# Side-chain replacements in a nanobody designed against a DoxX family protein

The starting design was a 126-residue nanobody (VHH) modelled against a largely helical surface of a DoxX family protein from Oligoflexus. All structures and binding effects described here were computed, and none was measured.

Target sequence: MRSKIGWVLSVLPSLLLLFSGFNKIMATEEVLAGLTHFGIDPAHIKGLGVLEIMITLLYLIPRTSFIGAILLTGWMGGAIFTHVRVGDPYFMQVAVAFLIWIGFGLRHYSEVLPLLGMRKPTR

Starting nanobody: QVQLVESGGGLVQAGGSLRLSCAASGNIAAYRIWGWYRQTPGSQRELVATISYYLDYPAGNTNYVDSVKGRFTISGDNAKNTVYLQMSSLKPEDTAVYYCNLLQPGLGDFYYRLYWGQGTQVTVSS

The predicted pose of the binder on its target:
């Protein structure tokens, strides 16, 4: 049950991240309009799209999911700062960052509880 | 669906003023970014100003291209789902078709919906 919920909470935001990454690679008019509002040079947008997809795949692969979660936290931190710079709301980006870790933690339940001090480490 | 209708363009002498309006109808998102852009024949559409809203109040800073700072002001009226561009100290080089757009970020900016108006002509004579 916890693992199934963990996978649902991981896959849903991952699909959005993959879609967002693909739109960045395609440099869609919508993506470029957002960059204009946020004052971001579009020169690197395609590379950022590739990066977004790659770290999302790391997050979905169980062996690399911890590294993926760390990198996605950094990704969401960048998104938060982008909104802060122009004074726009950023609570959704914070919520997604938390969701990523809840999904990770439920997928790796027995491994995460000791790290939080909630259960003795398994020997 | 969102539809945008610009109004307020026209002919004005240099040094004069105009106020452009852009009214939106349809499903307007809580977080949305309004923009004014302008285009002359043979050129790419260029940014003039943006303003963002969350719910009923401005969410962030206004942004202007350098050539209009101090002369143009973007503002909004959420009750009417309308954004304005107050243009003052107009110059012949401000002559262009002015377009408004509305960008609606979805689910924490993972996707966007973008809508454009049809444009309104502004002509500044010397």
């Amino acid at each position: 049950m916890r693992s199934k919920i963990g996978w649902v909470l991981s896959v849903l935001p991952s699909l959005l991240l993959l879609f967002s990454g693909f739109n960045k690679i395609m440099a869609t008019e919508e993506v470029l309009a957002g960059l204009t509002h946020f004052g971001i040079d579009p020169a690197h947008i395609k590379g950022l799209g590739v990066l977004e997809i790659m770290i999302t795949l790391l997050y979905l692969i169980p062996r690399t999911s911890f590294i993926g979660a760390i990198l996605l936290t950094g990704w969401m931190g960048g998104a938060i700062f982008t909104h802060v710079r122009v004074g726009d709301p950023y609570f959704m980006q914070v919520a997604v960052a938390f969701l990523i870790w809840i999904g990770f933690g439920l997928r790796h339940y027995s491994e995460v509880l000791p790290l939080l001090g909630m259960r003795k480490p398994t020997r | 669906q969102v539809q945008l209708v610009e109004s307020g363009g026209g002919l004005v002498q240099a040094g004069g003023s105009l106020r452009l309006s852009c009214a939106a109808s349809g499903n307007i998102a809580a977080y949305r970014i309004w923009g004014w852009y302008r285009q002359t024949p043979g050129s790419q559409r260029e940014l003039v100003a943006t303003i963002s809203y969350y719910l009923d109040y401005p969410a962030g800073n206004t942004n202007y291209v350098d050539s209009v700072k101090g002369r143009f002001t973007i503002s909004g009226d959420n009750a009417k789902n309308t954004v304005y561009l107050q243009m003052s100290s107009l110059k012949p080089e401000d002559t262009a078709v002015y377009y408004c757009n509305l960008l609606q970020p979805g689910l924490g900016d993972f996707y966007y919906r973008l809508y454009w108006g049809q444009g309104t002509q502004v002509t500044v004579s010397s």

Residues are numbered sequentially along each chain, not by an antibody scheme. The nanobody's CDR3 lay across the target's helices, reaching a hydrophobic patch around Leu16 and the stretch from Glu29 to Ala33. CDR1 and CDR2 met the target's His37 and the loop containing Asp88 and Pro89, with framework residues adding contacts nearby. Each variant was compared with the parent sequence, the best design at that point.

## 1. D109Y

Predicted affinity was much lower with D109Y. In CDR3, Asp109 had hydrogen-bonded to the target's His83, whereas tyrosine rested against Pro89. Binder hydrogen bonds to the target's His37 and Asp88 also disappeared, suggesting that the bulky ring displaced the surrounding interface.

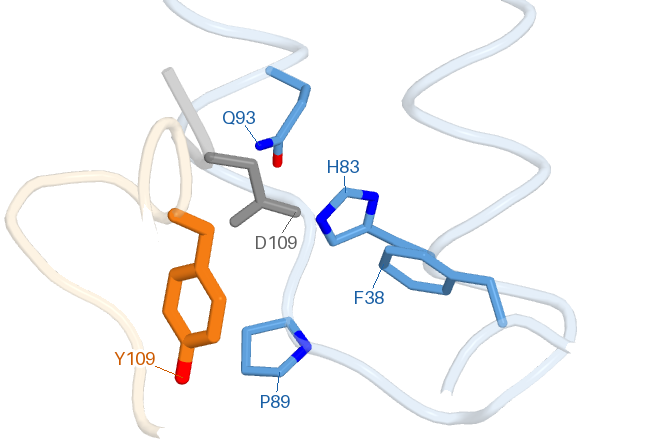
D109Y near target Phe38, His83, Pro89 and Gln93, with the old side chain gray, the new one orange and target residues blue. Only one of the repeated predictions is pictured each time, with dashes for its possible hydrogen bonds; the description keeps to bonds found in a majority of the models.

## 2. L114Q

L114Q was predicted to be strongly deleterious. Leu114 in CDR3 had lain against the target's Glu29, Glu30 and Ala33, and glutamine yielded no reliable binding geometry. Despite the glutamates' charge, this site probably suits a nonpolar group resting on their aliphatic portions.

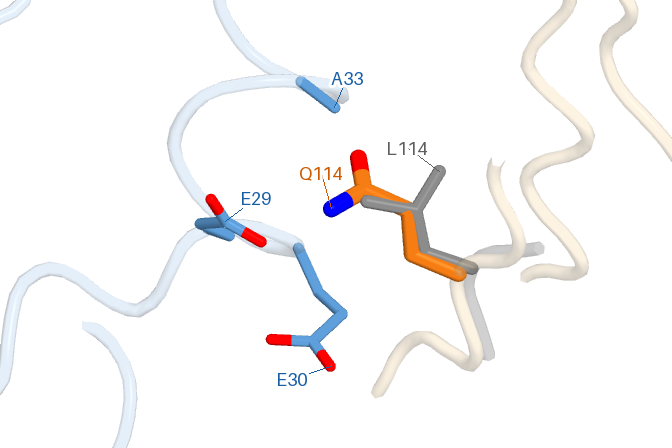
L114Q beside target Glu29, Glu30 and Ala33.

## 3. Y111T

The modelled interaction became weaker with Y111T. Both side chains at this CDR3 position touched the target's Phe19, but threonine offers less surface and no aromatic ring, which may explain the decline.

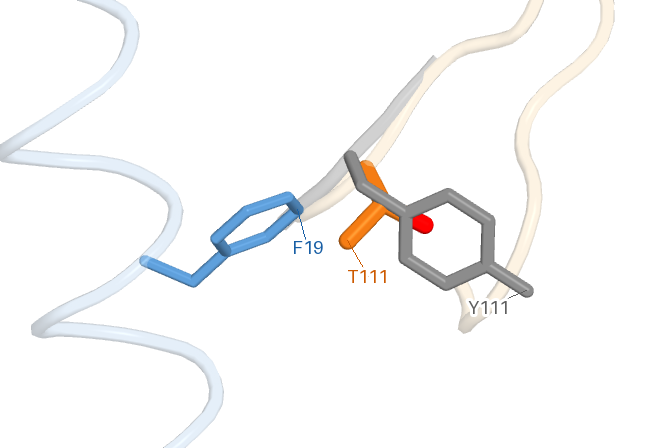
Y111T next to target Phe19.

## 4. G106F

The G106F variant was predicted to bind more weakly. Neither residue at this CDR3 position touched the target consistently. However, the binder's Gly108 and Asp109 lost their hydrogen bonds to the target's Gln93 and His83, respectively. Glycine may permit a loop conformation that phenylalanine disfavors.

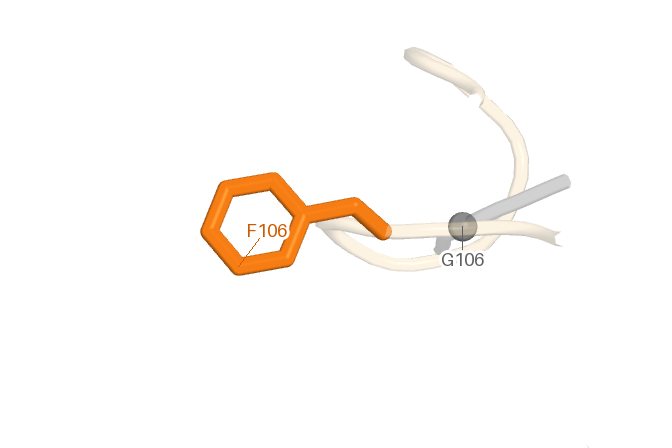
G106F, with no target residue close enough to be drawn.

## 5. L114I

With L114I, the modelled interface deteriorated sharply. Isoleucine kept leucine's contacts with the target's Glu29 and Glu30 but lost Ala33. Because these isomers differ in where they branch, shape appeared to matter here as well as hydrophobicity.

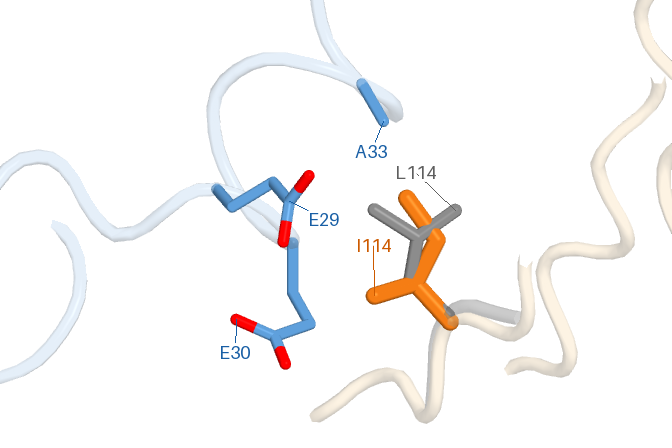
L114I alongside target Glu29, Glu30 and Ala33.

## 6. I33H

I33H greatly lowered predicted affinity. Ile33 in CDR1 had leaned on the target's His37, and histidine kept that contact while adding a hydrogen bond. The binder's Ser52 switched from the target's Asp88 to His37, and binder Thr50 and Asn61 lost their hydrogen bonds. The new bond apparently came at the expense of the neighboring network.

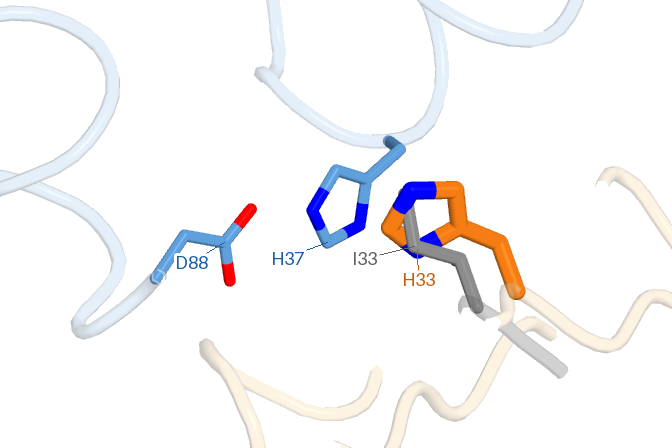
I33H near target His37 and Asp88.

## 7. S52R

S52R made the modelled interaction far weaker. Ser52 in CDR2 had hydrogen-bonded to the target's Asp88. Arginine formed a salt bridge there and hydrogen-bonded to the target's His37 and Val86 backbone. However, the binder's Asp109 now sat near the like-charged Asp88, and its Thr50, Tyr54 and Asn61 lost contacts. Accommodating the long side chain probably cost more than the salt bridge returned.

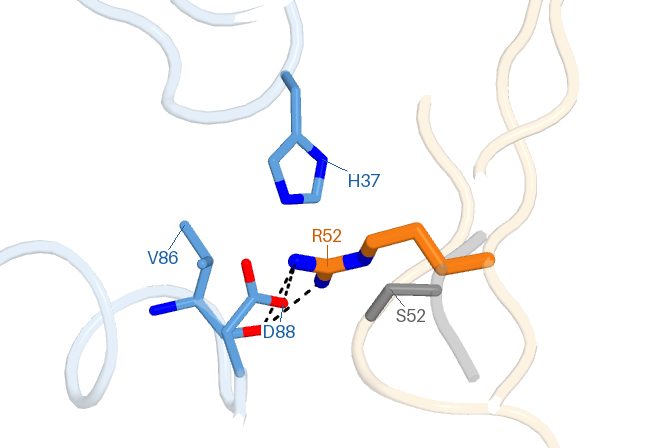
S52R among target His37, Val86 and Asp88.

## 8. D109N

Much weaker binding was predicted for D109N. Aspartate had hydrogen-bonded to the target's His83, but with asparagine the nanobody could not be placed reliably. The two residues are similar in size, pointing to a role for the carboxylate's charge or hydrogen-bond acceptors.

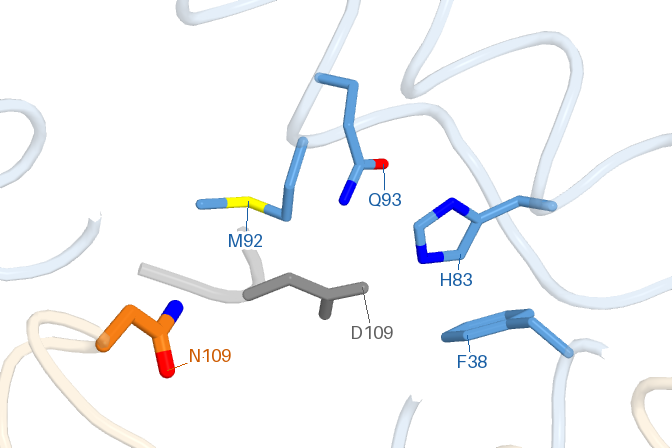
D109N laid onto the parent's pose, near target Phe38, His83, Met92 and Gln93.

## 9. D109A

D109A was predicted to be deleterious. Alanine could not reproduce the hydrogen bond to the target's His83 and only grazed His83 and Gln93. This again suggested a preference for the carboxylate, although the contacts did not explain why alanine cost less than asparagine.

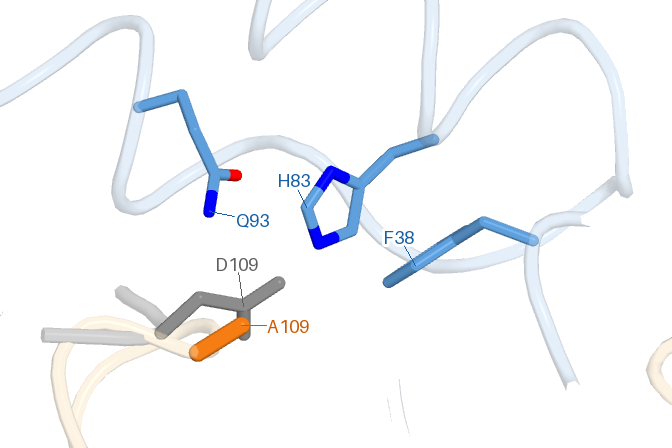
D109A near target Phe38, His83 and Gln93.

## 10. F110I

Predicted affinity fell steeply with F110I. Phe110 in CDR3 had covered the target's Leu16, Leu17, Ser20 and Val96, while the isoleucine variant found no dependable pose. A flat aromatic ring may fit this mostly hydrophobic patch better than a branched chain.

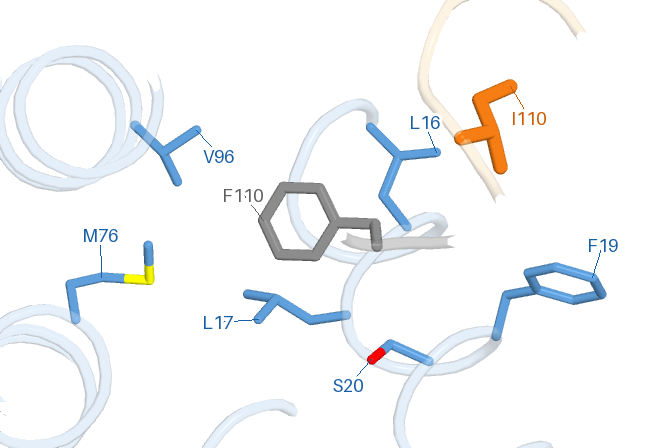
F110I laid onto the parent's pose, near target Leu16, Leu17, Phe19, Ser20, Met76 and Val96.

## 11. L114F

The modelled interface deteriorated severely with L114F. Leucine's fit against the target's Glu29, Glu30 and Ala33 gave way to an uncertain binding geometry. Together with the glutamine and isoleucine variants, this suggested a site closely matched to leucine's shape.

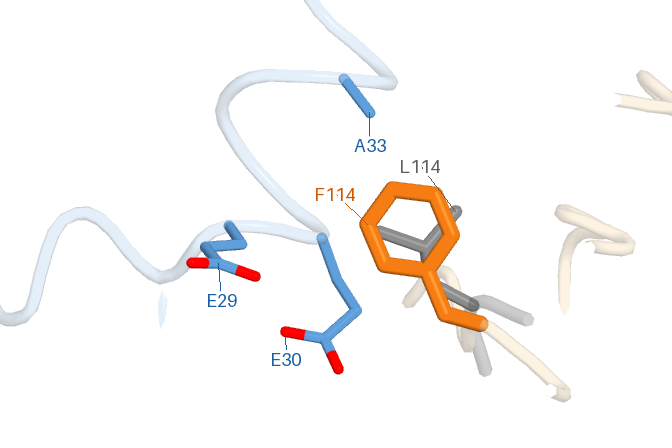
L114F beside target Glu29, Glu30 and Ala33.

## 12. T50G

Predicted affinity was higher with T50G, which was carried into the parent sequence. Thr50 in CDR2 had hydrogen-bonded to the target's His37, whereas glycine made no persistent contact. The binder's Gly108 and Asp109 also lost hydrogen bonds, but its Leu107 reached the target's Met92, and its Tyr112 reached Gly34. Removing the side chain may have let the nanobody settle into better packing.

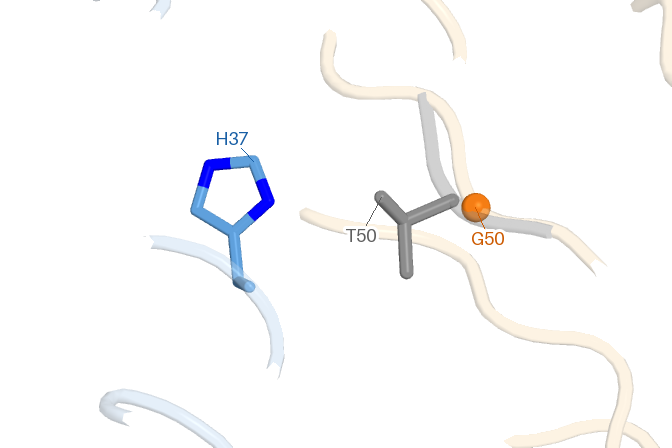
T50G near target His37.

## 13. F110G

F110G weakened the modelled interaction. Phenylalanine's contacts with the target's Leu16, Leu17 and Val96 vanished, and glycine merely brushed Ser20 and Asn23. Lost hydrophobic burial was a likely cause, though it would not explain the larger penalty for isoleucine in the earlier parent.

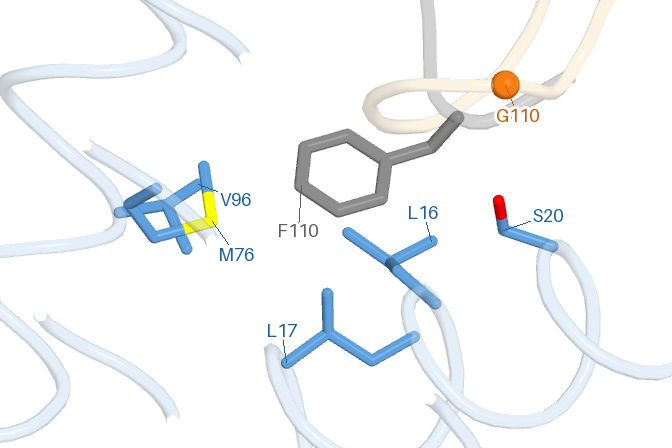
F110G near target Leu16, Leu17, Ser20, Met76 and Val96.

## 14. L103R

The L103R variant was predicted to bind far more weakly. Leu103 in CDR3 had rested on the target's Ala33, and arginine left the complex without a well-defined pose. A long, charged side chain was probably ill suited to this small nonpolar contact.

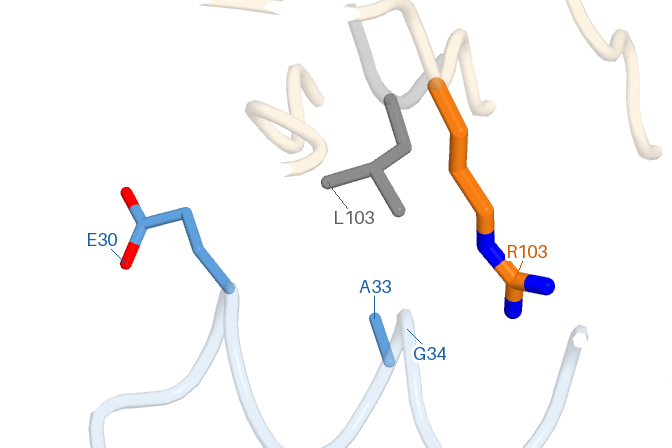
L103R near target Glu30, Ala33 and Gly34.

## 15. L103A

L103A also lowered predicted affinity substantially. No reliable pose remained once leucine was shortened. Alanine is nonpolar but presumably lacked the reach to meet the target's Ala33.

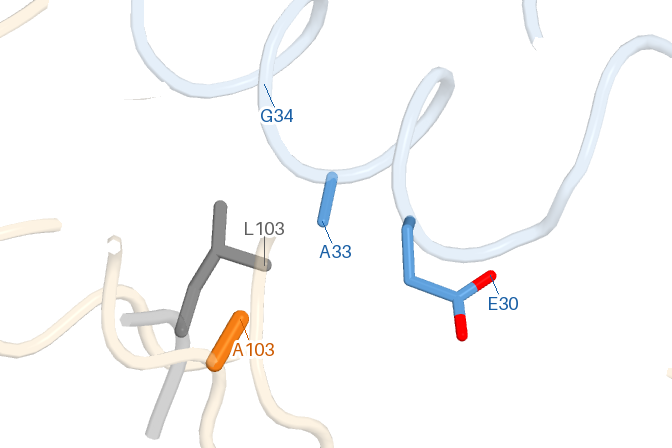
L103A beside target Glu30, Ala33 and Gly34.

## 16. S52T

The modelled interface improved with S52T, which joined T50G in the parent sequence. Serine's hydrogen bond to the target's Asp88 was exchanged for threonine packing against His37. The binder's framework Gly60 also gained a backbone-to-backbone hydrogen bond with the target's Gly87. The added methyl group may have filled space without the disruption seen with arginine.

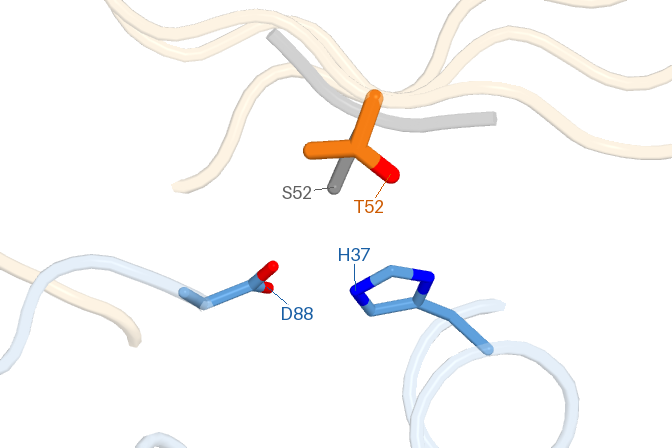
S52T near target His37 and Asp88.

## 17. L103V

L103V was predicted to be highly deleterious. Like arginine and alanine, valine gave no trustworthy pose. It is hydrophobic but shorter than leucine and branches closer to the backbone, so contact with the target's Ala33 probably depended on length and shape.

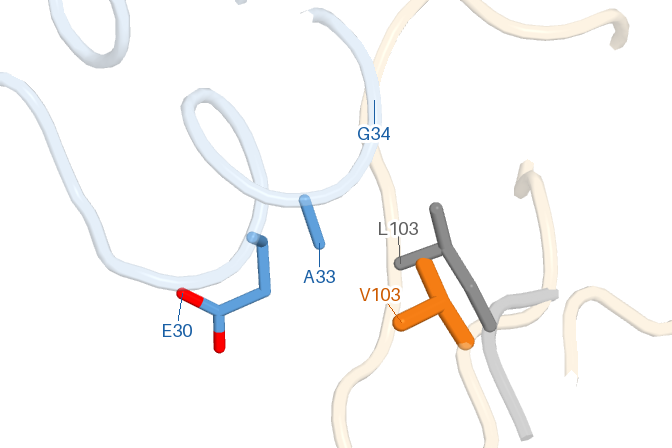
L103V alongside target Glu30, Ala33 and Gly34.

## 18. Y31I

With Y31I, the modelled interaction became much weaker. Tyr31 in CDR1 had lain against the target's His83, Asp88 and Pro89 and hydrogen-bonded to Asp88. Isoleucine only skimmed Pro89, and the binder's Asp109 lost a hydrogen bond to the target's Gln93. Both ring and hydroxyl may have contributed, since this replacement removed them together.

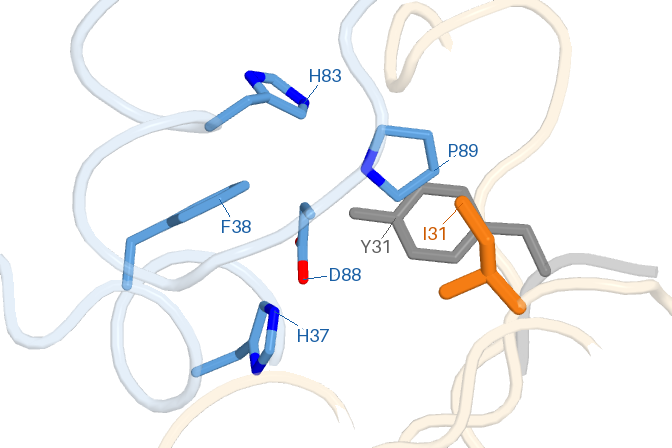
Y31I near target His37, Phe38, His83, Asp88 and Pro89.

## Final design and target preferences

The best design was T50G/S52T, with higher predicted affinity than the starting nanobody and a confidently modelled interface.

Final nanobody: QVQLVESGGGLVQAGGSLRLSCAASGNIAAYRIWGWYRQTPGSQRELVAGITYYLDYPAGNTNYVDSVKGRFTISGDNAKNTVYLQMSSLKPEDTAVYYCNLLQPGLGDFYYRLYWGQGTQVTVSS

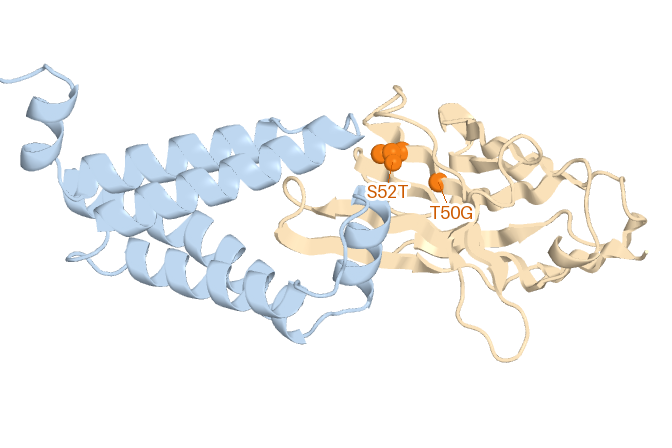
The final complex, with the target pale blue, the binder pale orange and the replacements T50G/S52T marked by orange spheres.

The predictions favored closely fitted nonpolar side chains on the target's helices. The binder's Leu103 and Leu114 met the surface around the target's Ala33, while its aromatic Phe110 and Tyr111 covered the patch from Leu16 to Phe19. On the more polar side, the models preferred binder Tyr31 against the target's His83, Asp88 and Pro89, and binder Asp109, which hydrogen-bonded to His83 and Gln93 in the final complex. Near the target's His37, they favored isoleucine at binder position 33, glycine at 50 and threonine at 52.

The predictions argued against reshaping either leucine, removing the aromatic rings or the carboxylate, and putting bulk in place of binder Gly106. They also disfavored larger polar residues near the target's His37, where added hydrogen bonds or a salt bridge came with losses among neighboring contacts.